Scientist: How does a nanobody grip a surface that mixes greasy helical side chains, exposed strand backbone and scattered charges? The target is an SseB family protein from Eubacteriales.

Its sequence: MQQAKPVRNPELKKAMEEAKKDPGMENSIRLLNEVVKARLLIPVSMDKDPQYDRKLEEVVLEKDTRISFELIKAASGDLYYPVFTDGEEMIKCEIEKDQHSMIVNFDDLAAILLMPQSGIAGFAINPMSDNLCFSKEMVASMKRDMEKEREEKQ

The starting nanobody: EVQLVESGGGLVQPGGSLRLSCAASGFISGIIRMAWYRQAPGKGRELVAGILGLTWTNYADSVKGRFTISRDNAKNTLYLQMNSLRPEDTAVYYCAALRVTLSRSGTGYIYWGQGTLVTVSS

Predicted complex (target, then binder):
Amino acid sequence: MQQAKPVRNPELKKAMEEAKKDPGMENSIRLLNEVVKARLLIPVSMDKDPQYDRKLEEVVLEKDTRISFELIKAASGDLYYPVFTDGEEMIKCEIEKDQHSMIVNFDDLAAILLMPQSGIAGFAINPMSDNLCFSKEMVASMKRDMEKEREEKQ
Amino acid sequence: EVQLVESGGGLVQPGGSLRLSCAASGFISGIIRMAWYRQAPGKGRELVAGILGLTWTNYADSVKGRFTISRDNAKNTLYLQMNSLRPEDTAVYYCAALRVTLSRSGTGYIYWGQGTLVTVSS
Repeated sequence: MQQAKPVRNPELKKAMEEAKKDPGMENSIRLLNEVVKARLLIPVSMDKDPQYDRKLEEVVLEKDTRISFELIKAASGDLYYPVFTDGEEMIKCEIEKDQHSMIVNFDDLAAILLMPQSGIAGFAINPMSDNLCFSKEMVASMKRDMEKEREEKQ
Repeated sequence: EVQLVESGGGLVQPGGSLRLSCAASGFISGIIRMAWYRQAPGKGRELVAGILGLTWTNYADSVKGRFTISRDNAKNTLYLQMNSLRPEDTAVYYCAALRVTLSRSGTGYIYWGQGTLVTVSS
């Protein structure tokens, strides 16, 4: 079984480096814009192994396969979704043997994070290196900003 | 509107410790960076420590290893633990918060507290 296709995120990684080096208004705005554009790896567990279908040339899940998102715990005890800019970062974490992953964007992350009664405090980008963390409250604010901009363009 | 209220300043001997607090209220969910600045008499305002998101901290070289910034998101409060204080740390300390609005032009606002005086002298 193959891993997810390579994901690199060079613009996000550049914005992260610039904001770490010079954390002012301009670089903070740039960073948030790159976070909402990024396509990130999120580790998942499956209760049934995916299968490769040679005719379709794609991975096919068995009916009723259960998918679970992996979590990490901060020193505070709060739970976070780990997400990764690339496969090298995900390997550092190695949450499970034979770890599977999915590609998610910010809207996908917001959807799972802001579900009622989730109890998850936020998400962490590259928790074994950069460890850039956003709370669910920050995520909710960012979603509201994005929705306002979409409405203004209509 | 965001309001920032600092507390915890005072007079302390060299080598002593103080903990500053900054309580944030108002439209605070969009604040992605908070920081402590200080201004000594006759000098410009300088960054002491900042936190971006929940975890990305930065410190002025003059305070590294002595000061620790932290943020309690549930209480909307920023802290500065100041240890091994020196006379040159004497200043008015200001809490600052950066609100970023995601839009096509991208805008930000910096909110300032009123400041709290820290005096380090024997």

Colleague: It has to cover nonpolar surface without stranding polar groups. Here CDR2 lies along the target strand around C133, while CDR1 and CDR3 mostly meet helices. All structures and binding effects here are computed, not measured. Numbering runs sequentially along each chain, not by an antibody scheme, and each trial is compared with the parent sequence, the best design so far.

Scientist: In which direction do the binder swaps L54A and I110E shift affinity?

Colleague: Downward; predicted affinity drops. In CDR2, L54 packs against target Y80, C133, F134, S135 and M138. Alanine keeps the backbone hydrogen bond to C133 but packs only on that residue. In CDR3, E110 still touches target M25. Lost packing is a plausible cause, though neither swap is isolated.

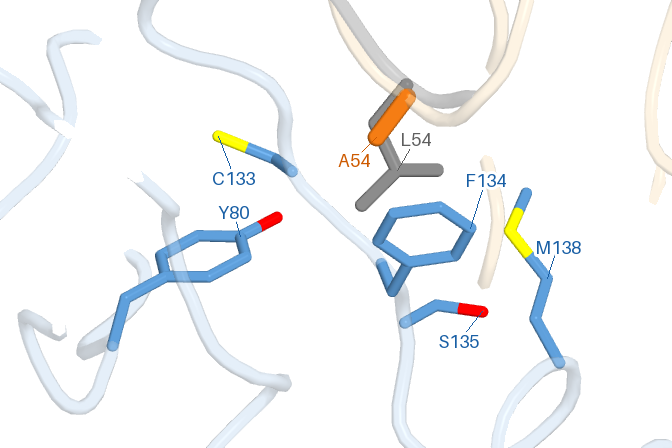
L54A beside target Y80, C133, F134, S135 and M138, with the old side chain gray, the new one orange and target residues blue. Each close-up shows one of several predicted models, with close polar atoms joined by dashes; some don't hold up in repeat predictions, and the text doesn't count them.

Scientist: Do L54Q and T55E strengthen the binder's hold?

Colleague: No, modelled binding gets much weaker. The parent's T55 hydrogen-bonds to the backbone of target N131 and C133, so both swaps alter residues on that strand. The variant has no reliable placement, leaving its contacts unknown.

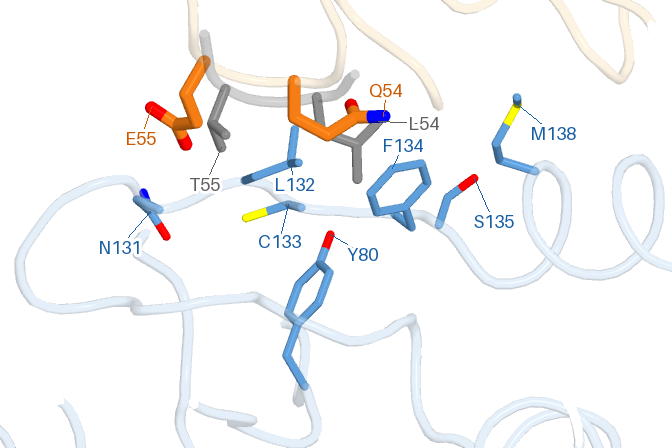
L54Q and T55E by target Y80, N131, C133 and M138.

Scientist: Suppose L54N and W56F are present. Is it a poorer binder?

Colleague: Yes, a far poorer one in the prediction, with no trustworthy pose. W56 normally rests against target M16, A19, K20 and L132 and hydrogen-bonds to the D130 backbone. Phenylalanine is smaller and lacks the ring NH, while asparagine makes position 54 polar. Either could contribute.

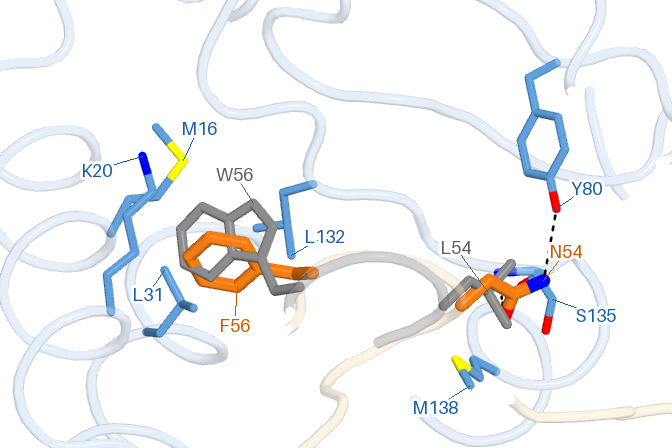
W56F and L54N near target M16, K20, Y80, L132 and M138.

Scientist: Which way does affinity move with L54A, T55G and G108N?

Colleague: Sharply down, by prediction. Alanine again sheds most of leucine's packing, and G55 loses threonine's bonds to the target strand. N108 in CDR3 gains contact with target I29, apparently too little to compensate.

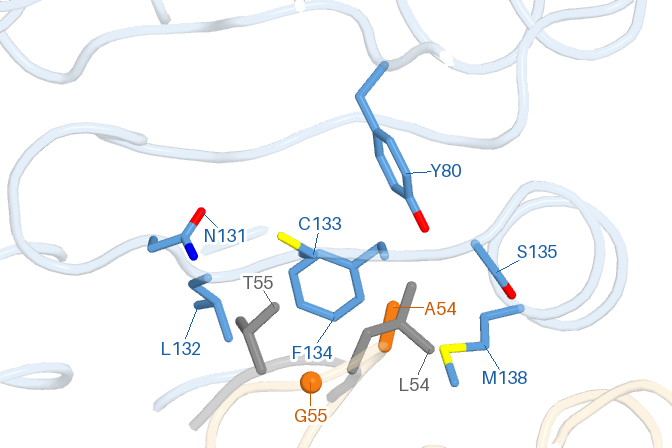
L54A and T55G beside target Y80, N131, C133 and F134.

Scientist: Do R33E and I110E tighten the grip?

Colleague: Yes, predicted binding strengthens, and both enter the parent sequence. In CDR1, R33 bonds to the backbone of target P23, whereas E33 hydrogen-bonds to target S28. E110 stays on target M25, and the binder's L47 and T57 gain contacts with target P23 and K20, respectively. The shorter glutamate may let the nanobody seat better, but the credit belongs to the pair.

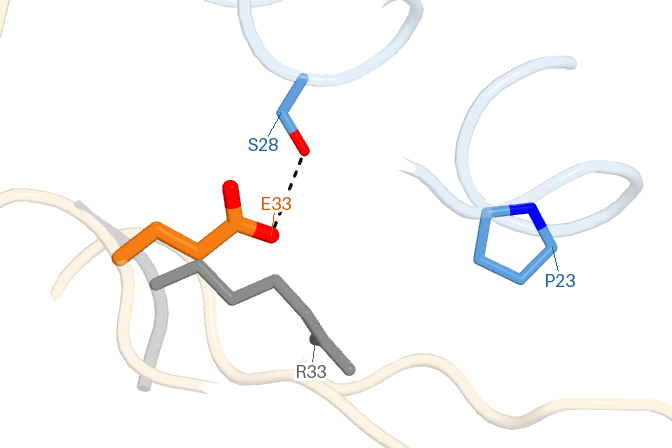
R33E with target P23 and S28.

Scientist: Would G53L, L54R and T57I, all in CDR2, make a poorer binder?

Colleague: Yes, a much poorer one is expected. L53 reaches target L132, F134 and M138, but R54 makes no lasting contact, and I57 loses the backbone bond to target K20. A charged group probably suits leucine's largely nonpolar site badly.

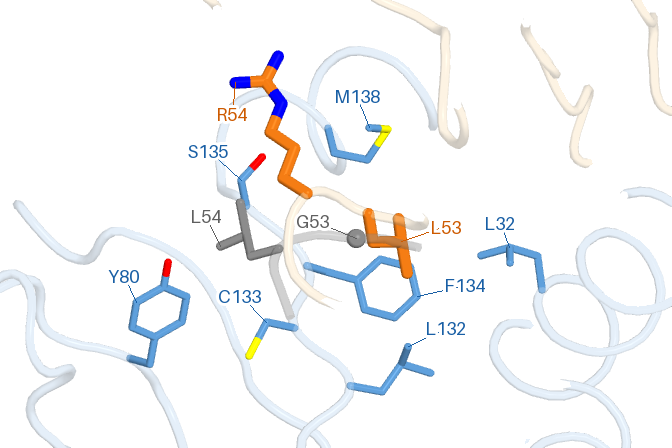
L54R and G53L among target Y80, L132, F134 and M138.

Scientist: Where do G53L, L54E and T57I take affinity?

Colleague: Downward in the model. L53 packs against target L132 and F134, E54 only grazes target C133 and S135, and I57 has no steady partner. Only position 54 differs from the previous trial, so glutamate appears less costly than arginine here, although neither replaces leucine's contacts.

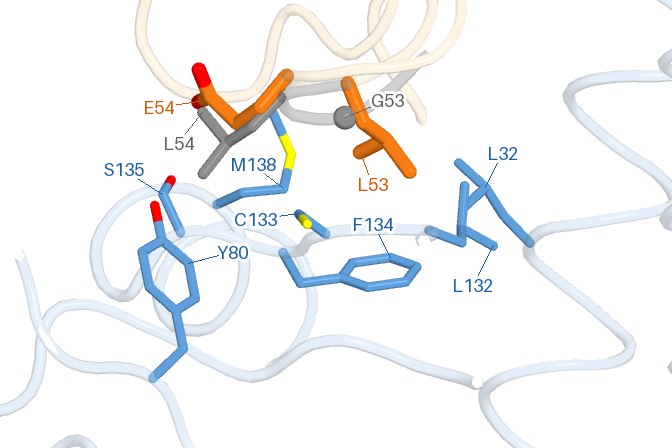
L54E and G53L near target L132, C133, F134 and S135.

Scientist: Do L54F and S103Y strengthen binding?

Colleague: No, computed binding is far weaker. F54 retains target S135 and M138 but loses Y80, F134 and C133, including the backbone bond. Y103 in CDR3 settles against target E149. This suggests that position 54 needs a particular shape as well as hydrophobicity, although tyrosine may share the blame.

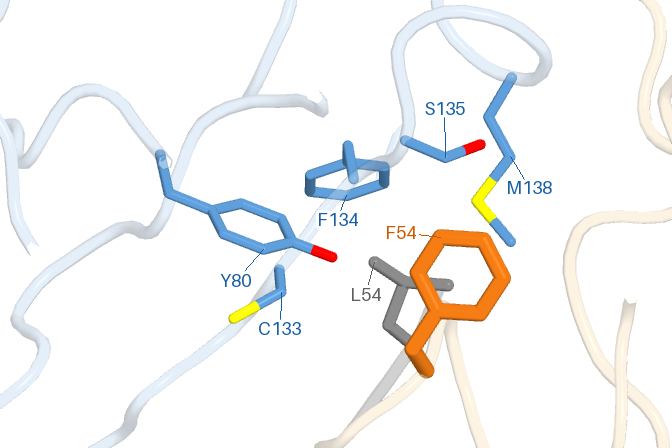
L54F with target Y80, C133, F134, S135 and M138.

Scientist: Suppose it carries L52K, T57Y and V100G. Does it bind more poorly?

Colleague: Yes, far more poorly by prediction, and no dependable arrangement emerges. In the parent, L52 lies against target S28, L31 and L32, the T57 backbone bonds to target K20, and V100 meets target M142 and D145. Added charge, added bulk and a deleted side chain could each disturb that fit.

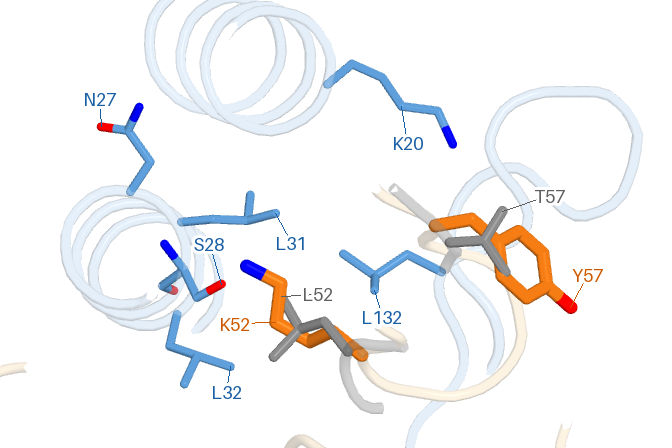
L52K and T57Y, laid onto the earlier design's pose, near target K20, S28, L31 and L32.

Scientist: How do G53L and L102N shift affinity?

Colleague: Upward; predicted affinity rises, and both join the parent sequence. G53 hardly reaches the target, whereas L53 packs against target L32, L132, F134 and M138, plausibly filling nonpolar space beside the retained L54. In CDR3, N102 replaces glancing contacts with a hydrogen bond to target E149. The binder's R99 also gains a salt bridge to target D145, so the gain may have several sources.

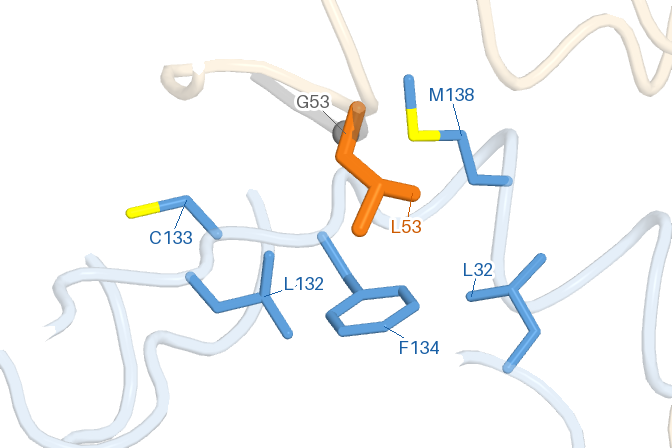
G53L among target L32, L132, C133, F134 and M138.

Scientist: Do S29Y, L98S and N102H improve the hold?

Colleague: No, the expected hold is much weaker, with no convincing pose. Serine shortens L98, which covers target M25 and I29. Histidine replaces the asparagine bonded to target E149, and tyrosine adds bulk where CDR1 skims target S141 and R144. Their effects cannot be separated.

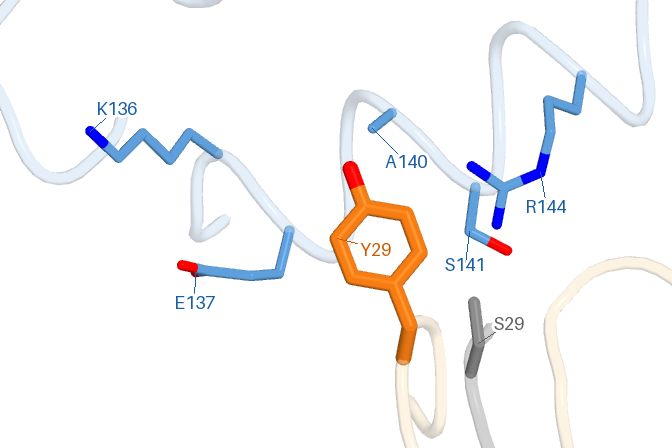
S29Y near target E137, S141 and R144.

Scientist: With T57I, N102L and G108N, is it a poorer binder?

Colleague: No, a better one is predicted, and all three are carried forward. The restored L102 gives up the bond to target E149 but now packs against target L32, N33, V36 and M146, with backbone hydrogen bonds to N33 and D145. Neither I57 nor N108 makes steady contact, though they might shape their loops. Leucine only brushed this site before it was swapped out, so its fit seems to depend on the surrounding sequence.

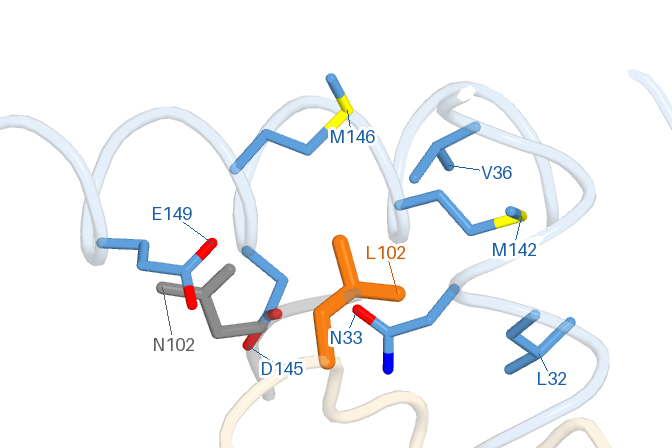
N102L beside target L32, N33, V36, D145, M146 and E149.

Scientist: Which direction for E33R and L54I?

Colleague: Steeply downward in predicted affinity. R33 returns from target S28 to P23. I54 loses target Y80, M138 and the backbone bond to C133. Isoleucine branches closer to the backbone than leucine, which may spoil the fit, but the reversal at 33 could matter too.

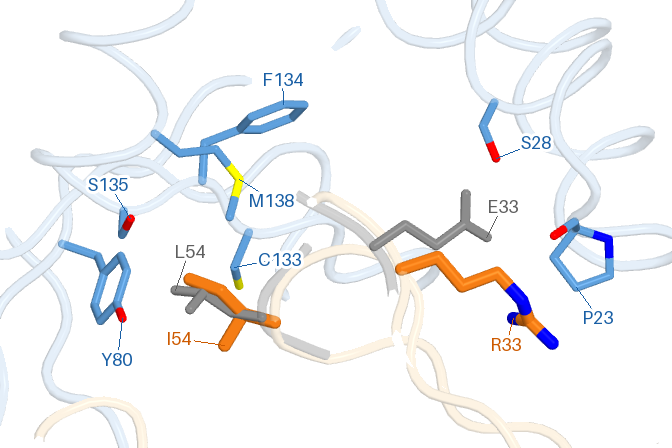
L54I and E33R with target P23, S28, Y80, C133 and M138.

Scientist: Do T55S and E110V make it hold more firmly?

Colleague: No, modelled binding weakens greatly. S55 keeps the bond to the target N131 backbone but, lacking threonine's methyl, stops packing on C133. V110 still meets target M25, while V100 slips off target S141 and M142. These modest changes do not fully explain so large a drop.

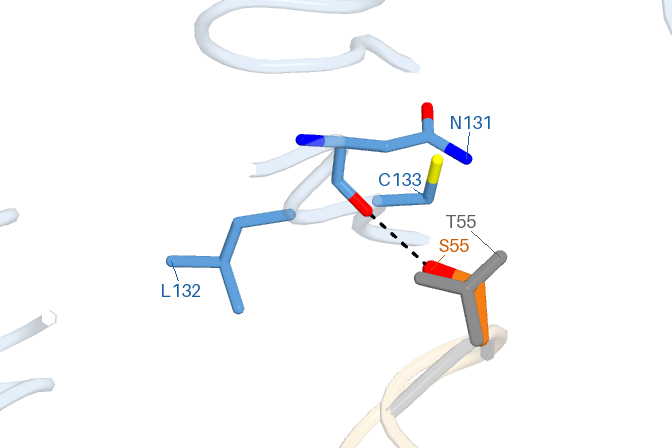
T55S beside target N131, L132 and C133.

Scientist: Suppose L54K and A97L are introduced. Is the binder worse off?

Colleague: Yes, its predicted binding is far worse, and its position is uncertain. Lysine brings charge to the patch around target F134 and M138, echoing the other losses involving position 54. L97 also enlarges a CDR3 residue that scarcely meets target M25.

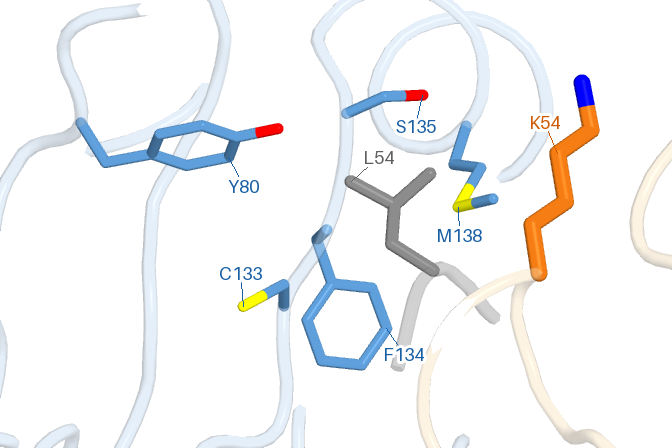
L54K with target Y80, C133, F134, S135 and M138.

Scientist: Which way do I32H and L102Q push affinity?

Colleague: Neither way; computed affinity is about unchanged, so the parent sequence stays. H32 in CDR1 keeps isoleucine's contacts with target L32 and M138. Q102 still packs on target L32, V36 and M146, and trades the backbone bond to target D145 for a hydrogen bond to E149. Polar residues seem tolerable here when they preserve the packing.

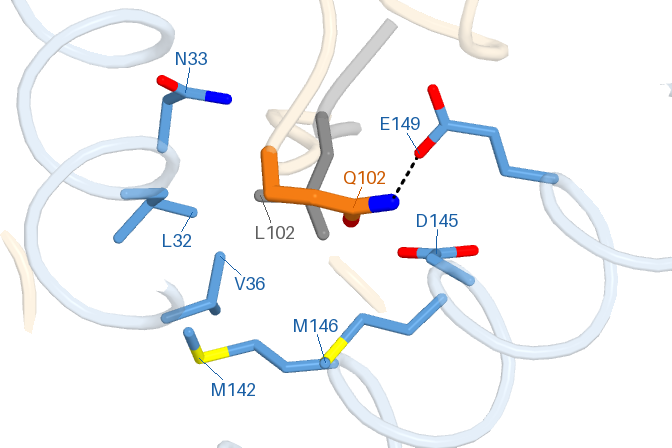
L102Q among target L32, N33, V36, M146 and E149.

Scientist: Do L53D and Y109F strengthen the interaction?

Colleague: No, it is predicted to be much weaker, without a settled pose. Aspartate would face target L32, L132, F134 and M138, where burying a charge should be costly. Y109 in CDR3 only grazes target I29, making its lost hydroxyl the less obvious suspect.

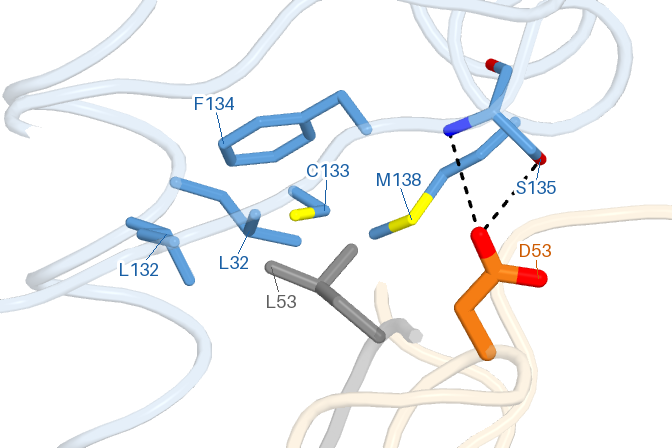
L53D near target L32, L132, F134 and M138.

Scientist: Would S29D and W56K leave a poorer binder?

Colleague: Yes, a poorer one in the model. K56 keeps a hydrogen bond to the target D130 backbone and contact with L132, but loses target M16, K20 and L31. D29 picks up contact with target E137. A thin lysine chain probably cannot replace tryptophan's broad ring.

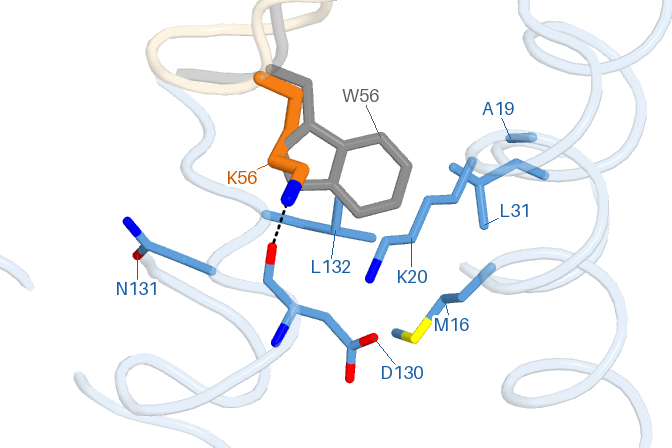
W56K among target M16, K20, L31, D130 and L132.

Scientist: Which design comes out best overall?

Colleague: The one carrying R33E, G53L, T57I, G108N and I110E, with leucine back at 102. Its interface is confidently modelled, and its predicted binding is far better than that of the starting nanobody.

Its sequence: EVQLVESGGGLVQPGGSLRLSCAASGFISGIIEMAWYRQAPGKGRELVAGILLLTWINYADSVKGRFTISRDNAKNTLYLQMNSLRPEDTAVYYCAALRVTLSRSGTNYEYWGQGTLVTVSS

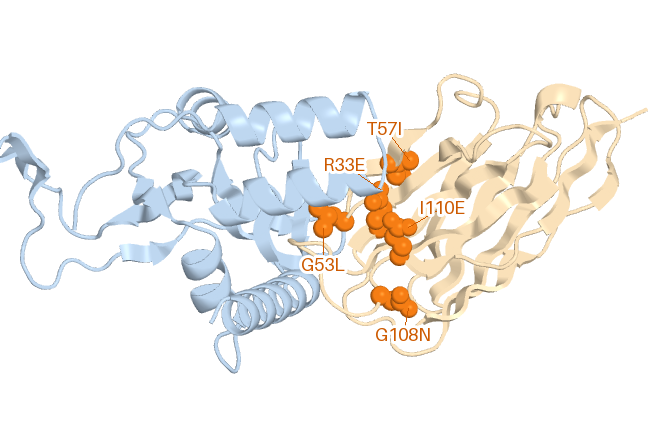
The whole final complex, with the target pale blue, the binder pale orange and side chains that differ from the start as orange spheres.

Scientist: So what does this target want from a binder?

Colleague: The predictions favor a CDR2 that combines hydrophobic packing with hydrogen bonds to the target backbone. L53 and L54 cover the patch around target F134 and M138, and L54 pairs backbone to backbone with target C133. T55 offers a hydroxyl and a methyl to the same strand, while W56 spreads a large aromatic ring over target M16, K20, L31 and L132.

Around that core, they favor E33 as a hydrogen-bond acceptor for target S28, together with E110 against target M25. Nonpolar CDR3 residues cover the helices: L98 on target M25 and I29, V100 on target S141 and M142, and L102 by target V36 and M146. Binder positions 32 and 102 appear more forgiving, accepting histidine and glutamine together.

The predictions argue against charge at binder positions 52 to 54, trimming T55, or giving up the W56 ring. Every trial combines swaps, so these individual preferences are inferences. The most consistent is to keep leucine at 54, since every variant that replaces it, even with isoleucine, is predicted to bind less well.